# Fitting a minibinder to a synthetase anticodon-binding domain

Exposed aromatic rings sit close to charged groups at this site, so a binder has to cover greasy surface without stranding charges away from water. The target is an aminoacyl-tRNA synthetase class I anticodon-binding domain-containing protein from Candidatus Saccharibacteria, and the binder is a helical minibinder of 85 residues.

Target: MKVLALAQDRLKMFEDLRGFGYFFAEPEVNLELIDGNKQLKKLSDSERRELLETARHELTKLTGWTPESIQNCLNELLETTSQKPGILFSLIRIAVTWAPFSPQLNDTLALIGRERTLARLQSFLSIN

Starting binder: MSEEAELALEEFEEEGYDEEDFEEFAREIKEYLKYLRSRLEYMSISELERALRFLEIMRRQGGYVSEKEIEELIKLVKEILKRRQ

Backbone model:
Amino acid sequence: MKVLALAQDRLKMFEDLRGFGYFFAEPEVNLELIDGNKQLKKLSDSERRELLETARHELTKLTGWTPESIQNCLNELLETTSQKPGILFSLIRIAVTWAPFSPQLNDTLALIGRERTLARLQSFLSIN
Amino acid sequence: MSEEAELALEEFEEEGYDEEDFEEFAREIKEYLKYLRSRLEYMSISELERALRFLEIMRRQGGYVSEKEIEELIKLVKEILKRRQ
Repeated sequence: MKVLALAQDRLKMFEDLRGFGYFFAEPEVNLELIDGNKQLKKLSDSERRELLETARHELTKLTGWTPESIQNCLNELLETTSQKPGILFSLIRIAVTWAPFSPQLNDTLALIGRERTLARLQSFLSIN
Repeated sequence: MSEEAELALEEFEEEGYDEEDFEEFAREIKEYLKYLRSRLEYMSISELERALRFLEIMRRQGGYVSEKEIEELIKLVKEILKRRQ
């Protein structure tokens, strides 16, 4: 009985971590984060998907998955896509967290991990 | 606003956020820390290690919650991890 109750409390803990639960479990899709983002609304769905696929492609090339290497990749993406952080970083952040907020993106991706990050980016692109 | 909070706001905006969302993010961090503190004894080793990395990220960025609160929680997580090994 006490063991089962502790197991159920643990499951409730993950449900209650929705603010930062994306570090612990797979987040639920929330398209309102896209639809309600003032900067992302300026792009068409196809433009957002193209931008995210470019980001996924460059992130896939990284051999080291550290905050520093990720930040360098993100900075290069800003230049090559000619996008602002409010569009590029917001899009990537939403795709991997489905939450309104996260720590700095490089640390967020490093903590999520390479495999989960790339899988979540691909999952976003598969929604349509 | 403290010097640490001003730096955090600058970093927050450089990440693409709107300035007016800063207080909401800080509030979410504070609420998460309270919840984390109440649940540490139920977390697995891998979950504790991930929480520790999150706490160290928030300590490095600074300005969202008190440095004392973060440090106390980091110490507590490390003590639990050591006890379980």

All structures and binding effects here come from prediction, with nothing measured at the bench. Each mutant is built on and compared with the template, meaning the best design so far.

## 1. R50→I

In this model, R50→I appears to improve binding, and it becomes the template. On binder helix 3, R50 hydrogen-bonds to the backbone of target F23 and L111, but lies near the like-charged target R116. Isoleucine gives up those bonds while still packing against target F23 and F24. Removing the repulsion and presenting plain hydrocarbon to the rings probably outweighs the loss.

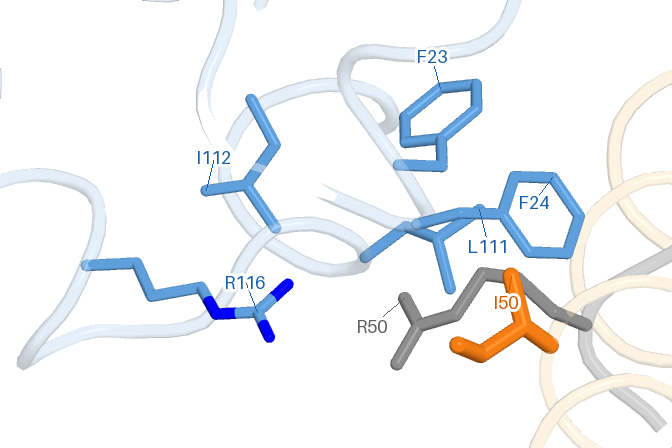
R50→I beside target F23, F24, L111, I112 and R116, with the old side chain gray, the new one orange and target residues blue. Here and below, any dashes link polar atoms that lie close in one sampled model; the text goes by what most predictions agree on, which may be fewer bonds.

## 2. Y32→W/R60→L

The Y32→W/R60→L form is predicted to grip less tightly and is dropped. On helix 2, tryptophan keeps the tyrosine's contacts with target F20 and F24 and adds L17. On helix 3, leucine loses the arginine's salt bridge to target D107 and finds no steady partner. That bridge is the likelier cost, although the substitutions are not separated.

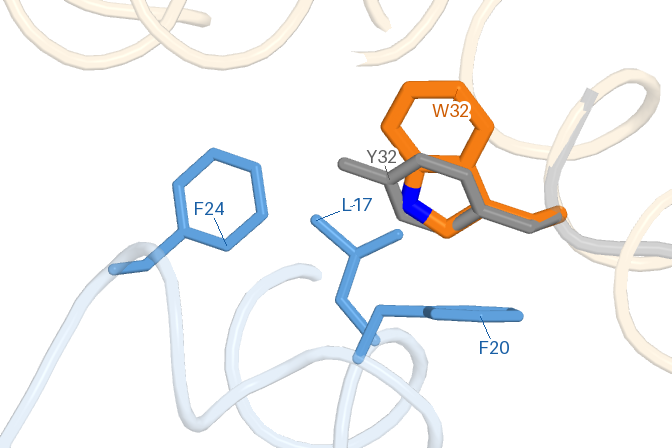
Y32→W with target L17, F20 and F24, the old binder superposed on the new pose.

## 3. D21→E/K34→M

Mutant D21→E/K34→M behaves as a weaker binder in the prediction, so the template stands. Both substitutions are on helix 2. Position 21 touches target F101 with either acid, and position 34 has no steady contact before or after. Binder Q61 loses a hydrogen bond to target Q104, but the local contacts offer little explanation.

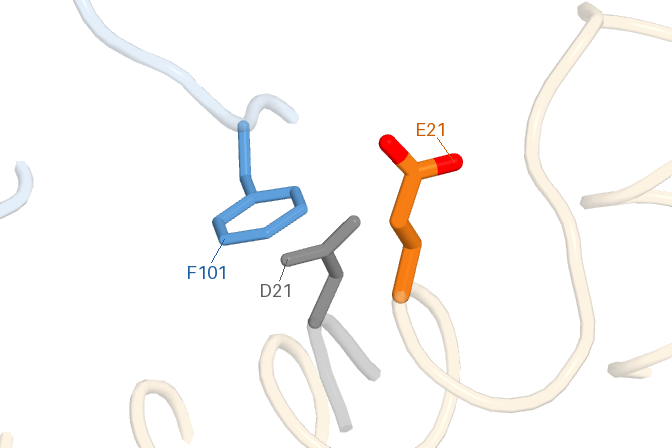
D21→E next to target F101.

## 4. E47→N/V77→A

E47→N/V77→A appears to strengthen modelled binding, and both substitutions carry forward. Position 47, on helix 3, packs against target F24 either way, while position 77, on helix 4, makes no steady target contact. Elsewhere, binder M43 gains target F24, and binder I57 and M58 reach target P103. A neutral amide may suit the ring better than a carboxylate, but either substitution could be responsible.

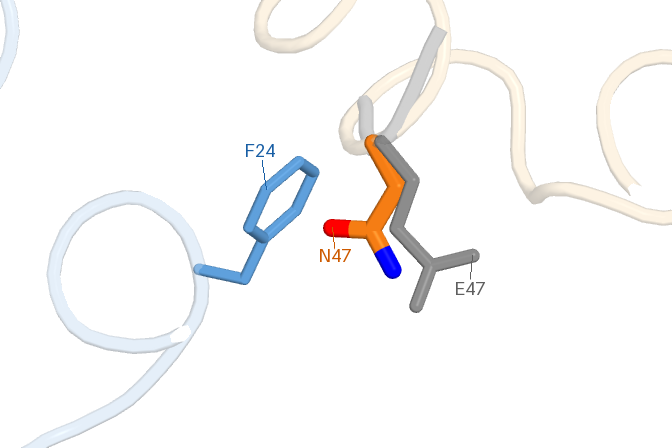
E47→N at target F24, the old binder superposed on the new pose.

## 5. I29→R

The I29→R form is computed to hold the target far less tightly and is discarded. I29, on helix 2, only grazes target F20, and arginine makes no steady contact. The pose shifts, and binder F25 loses target F20. The isoleucine may support the binder's own packing, a job that a long, charged side chain does poorly.

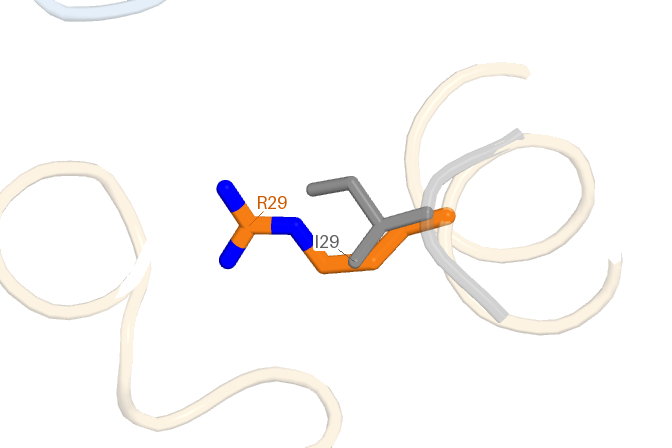
I29→R, the old binder superposed on the new pose, with no target residue near enough to draw.

## 6. E31→D/A51→Y

Mutant E31→D/A51→Y models as a severely compromised binder, leaving the template in place. Shortening the acid on helix 2 removes a faint contact with target R18. Tyrosine on helix 3 only brushes target F24, as alanine does, while binder M43 loses that ring. Crowding is possible, but these small changes hardly explain so large a drop.

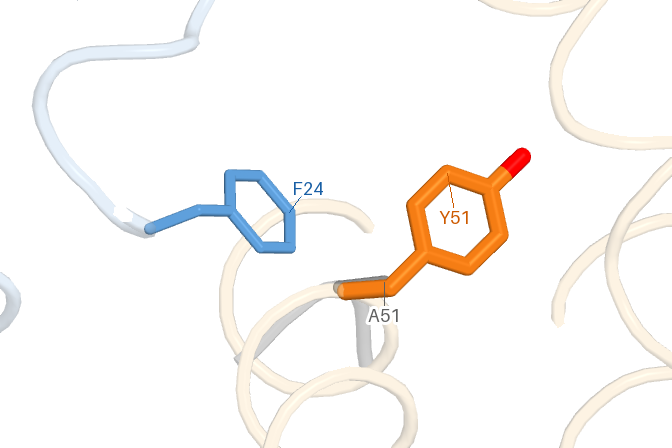
A51→Y near target F24.

## 7. E24→F/R60→V

In this model, E24→F/R60→V leaves the binder much worse at binding, and it is dropped. The new phenylalanine on helix 2 packs against target F101, as the glutamate already does. Valine forfeits the salt bridge to target D107. Both mutants lacking R60 fare worse, which suggests that the bridge matters, though each carries another substitution.

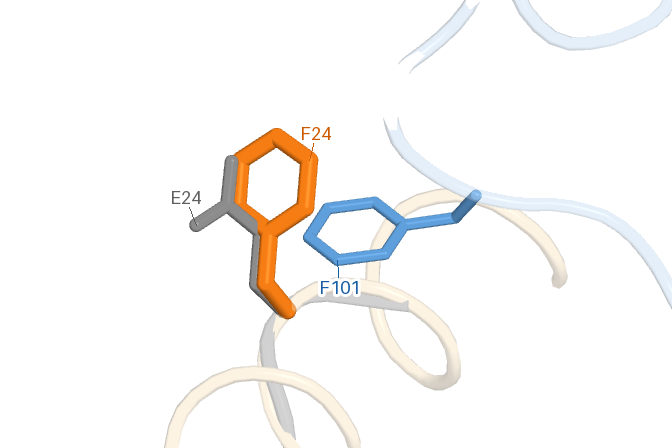
Binder E24→F against target F101.

## 8. N47→S

The N47→S form is expected to grip about as tightly, and N47 stays. Serine keeps the contact with target F24, so the amide itself seems dispensable when another small, neutral side chain replaces it.

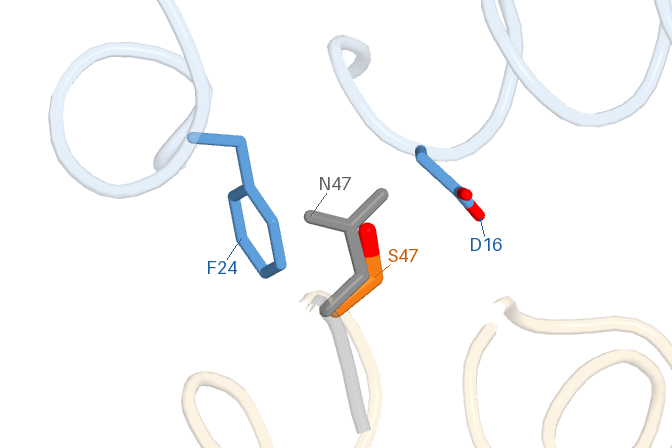
N47→S with target D16 and F24.

## 9. F25→I/N47→D

Mutant F25→I/N47→D behaves as a far poorer binder in the model and is set aside. From helix 2, binder F25 spans target F20, F101, S102 and P103. Isoleucine retains only F101, and the pose shifts. Aspartate still touches target F24 but puts a charge back beside it. Losing the broad aromatic face is probably the greater harm, though both may contribute.

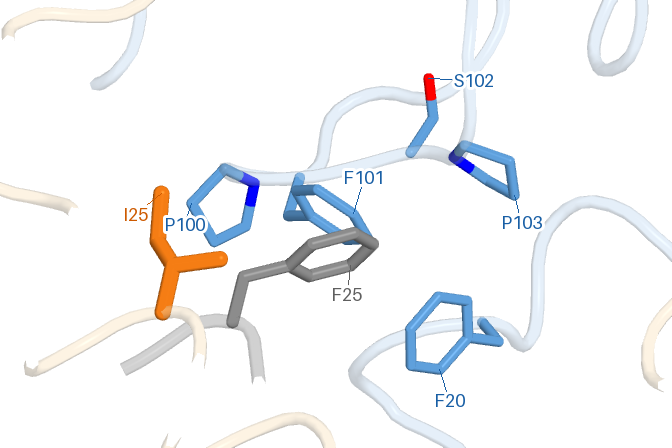
F25→I among target F20, P100, F101, S102 and P103.

## 10. E15→F/Y17→I

E15→F/Y17→I appears to impair predicted binding severely, so the template remains. E15, on helix 1, packs against target F89 and forms a salt bridge with R93. Y17, in the following loop, lies against target F101 and hydrogen-bonds to the P100 backbone. Neither replacement side chain can make those polar interactions, and the mutant cannot be placed reliably on the target.

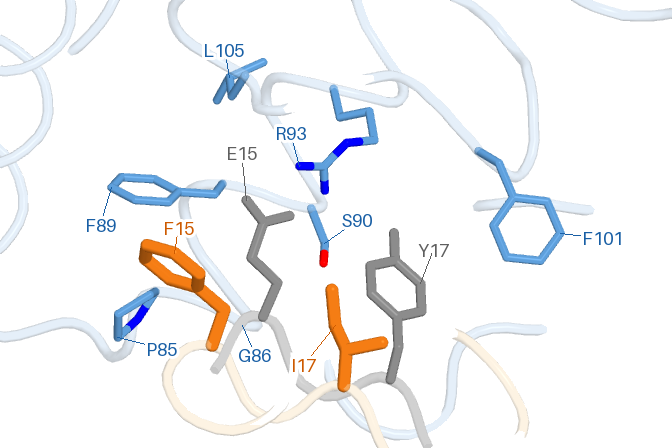
E15→F/Y17→I with target P85, G86, F89, S90, R93, F101 and L105.

## 11. E15→Q/M43→K

The E15→Q/M43→K form is predicted to grip far more weakly and is not kept. Glutamine preserves the glutamate's shape but lacks its charge for target R93. Lysine brings a charge to the loop position where methionine packs against target F24. Either could hurt, and the pose is too uncertain to assign new contacts.

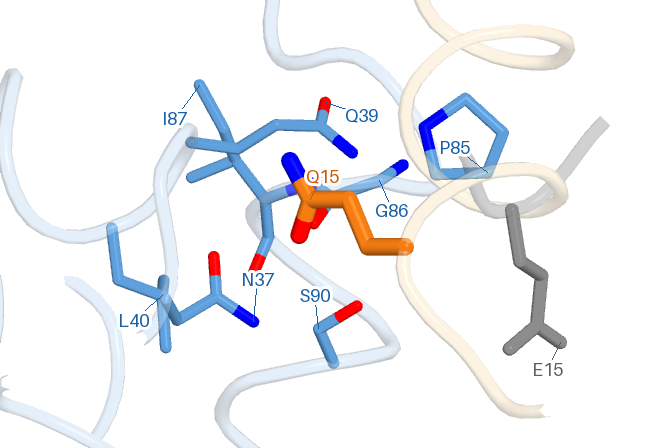
E15→Q superposed on the earlier design's pose, near target Q39, P85, G86 and S90.

## 12. E15→L/I50→Q

Mutant E15→L/I50→Q is modelled as a badly weakened binder and is discarded. Leucine cannot pair with target R93, and glutamine puts a polar group where isoleucine covers target F23 and F24. Again, no trustworthy pose emerges. Loss of E15 is common to these unplaced mutants, which points to its salt bridge, although it is never changed alone.

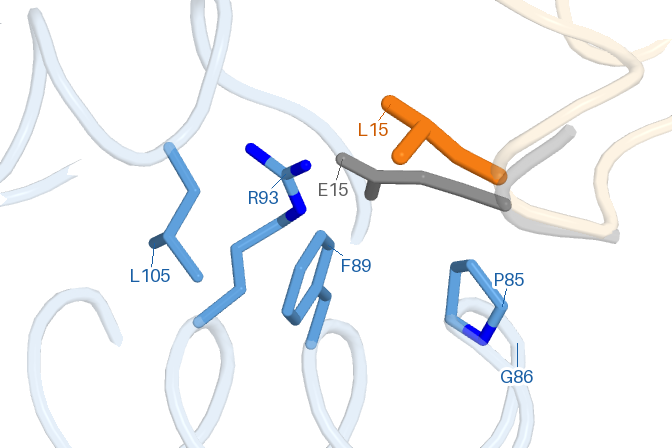
E15→L superposed on the earlier design's pose, near target P85, G86, F89, R93 and L105.

## 13. R53→Q/Q61→R

In this model, R53→Q/Q61→R improves binding, and the pair enters the template. Both are on helix 3. Position 53 gives up a hydrogen bond to the backbone of target A110 but keeps its packing on L111. At 61, glutamine touches target Q104 and hydrogen-bonds to D107, whereas arginine forms a salt bridge with D107 and hydrogen-bonds to Q104 and N106. Binder Y64 also gains a bond to target Q104. This richer network plausibly explains the gain, though Q53 may share the credit.

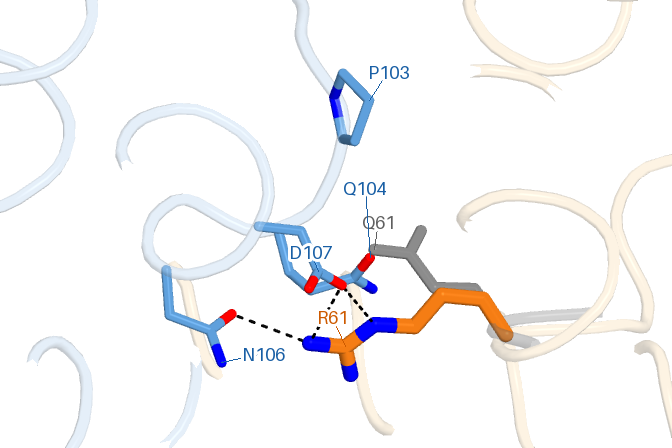
Q61→R with target P103, Q104, N106 and D107.

## 14. E14→F

The E14→F form is computed to grip about equally well, so E14 stays. On helix 1, phenylalanine turns a glancing contact with target P85 into real packing. The spot may be too peripheral for that to pay.

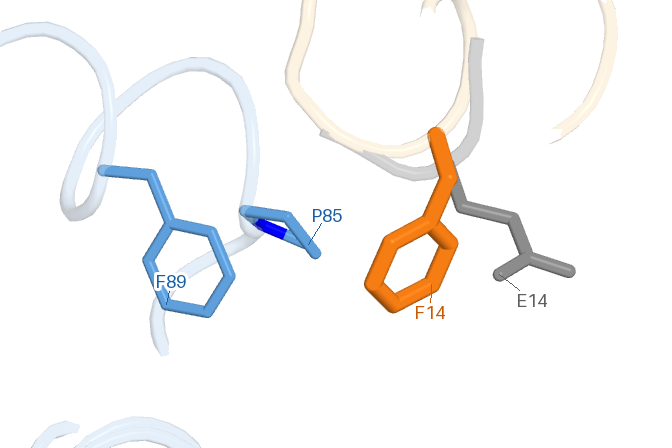
E14→F beside target P85 and F89.

## 15. E24→K

Mutant E24→K behaves much like the template in the prediction and is not adopted. Lysine packs against target F101 just as glutamate does. Tolerance of the charge reversal suggests that this contact relies on the aliphatic stem they share.

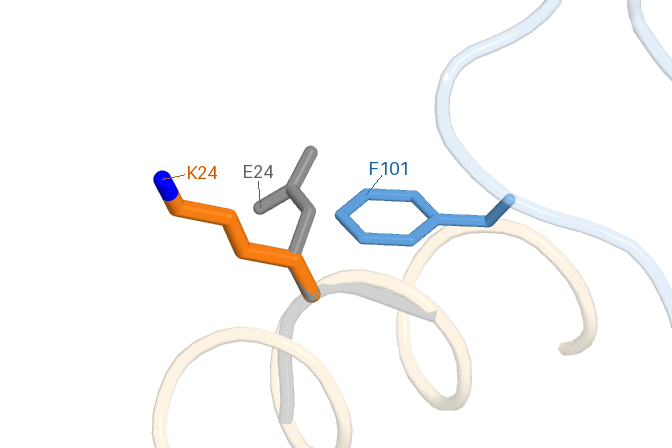
Binder E24→K against target F101.

## 16. E28→D/A51→Q

E28→D/A51→Q appears to weaken modelled binding, and the template holds. Either acid at 28, on helix 2, merely skims target F20 and F101. Glutamine at 51 gains packing on target F24, but binder M43 loses that ring and binder I50 loses target F23. As with tyrosine, a larger residue at 51 may displace its neighbors, though neither is tested alone.

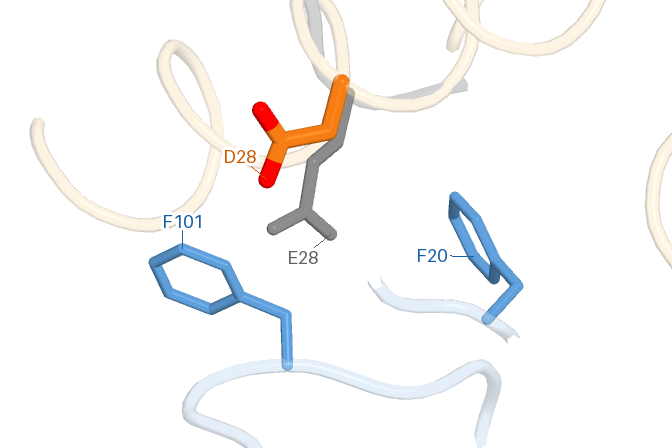
E28→D near target F20 and F101.

## What this target wants

The best design is mutant 13, carrying E47→N/R50→I/R53→Q/Q61→R/V77→A. It is predicted to bind far better than the starting design, with a confidently modelled interface.

Final binder: MSEEAELALEEFEEEGYDEEDFEEFAREIKEYLKYLRSRLEYMSISNLEIALQFLEIMRRRGGYVSEKEIEELIKLAKEILKRRQ

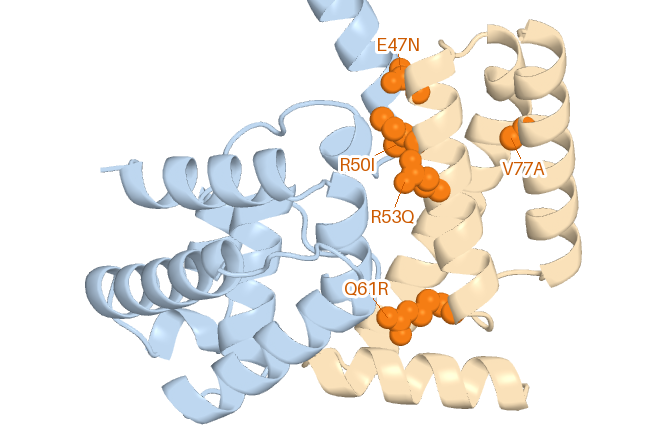
The final complex, with the target pale blue, the binder pale orange and side chains that differ from the start as orange spheres.

The predictions favor a hydrophobic center flanked by complementary charges. In the center, binder F25 and F54 provide aromatic cover for target F20 and P103, while binder Y32, M43 and I50 pack around target F24. The clearest single gain comes from isoleucine in place of arginine at 50, near target R116. A small, neutral side chain suits binder position 47.

On one flank, the models favor an acid at binder 15 for target R93, with Y17 alongside to hydrogen-bond and cover target F101. On the other, they favor arginines at binder 60 and 61 for target D107 and its polar neighbors.

Extra packing at binder 14 and charge reversal at binder 24 make little predicted difference. The changes to avoid are arginine at binder 29 and, on the less direct evidence of paired substitutions, bulk at 51, loss of the ring at 25, and removal of either the E15 or the R60 salt bridge.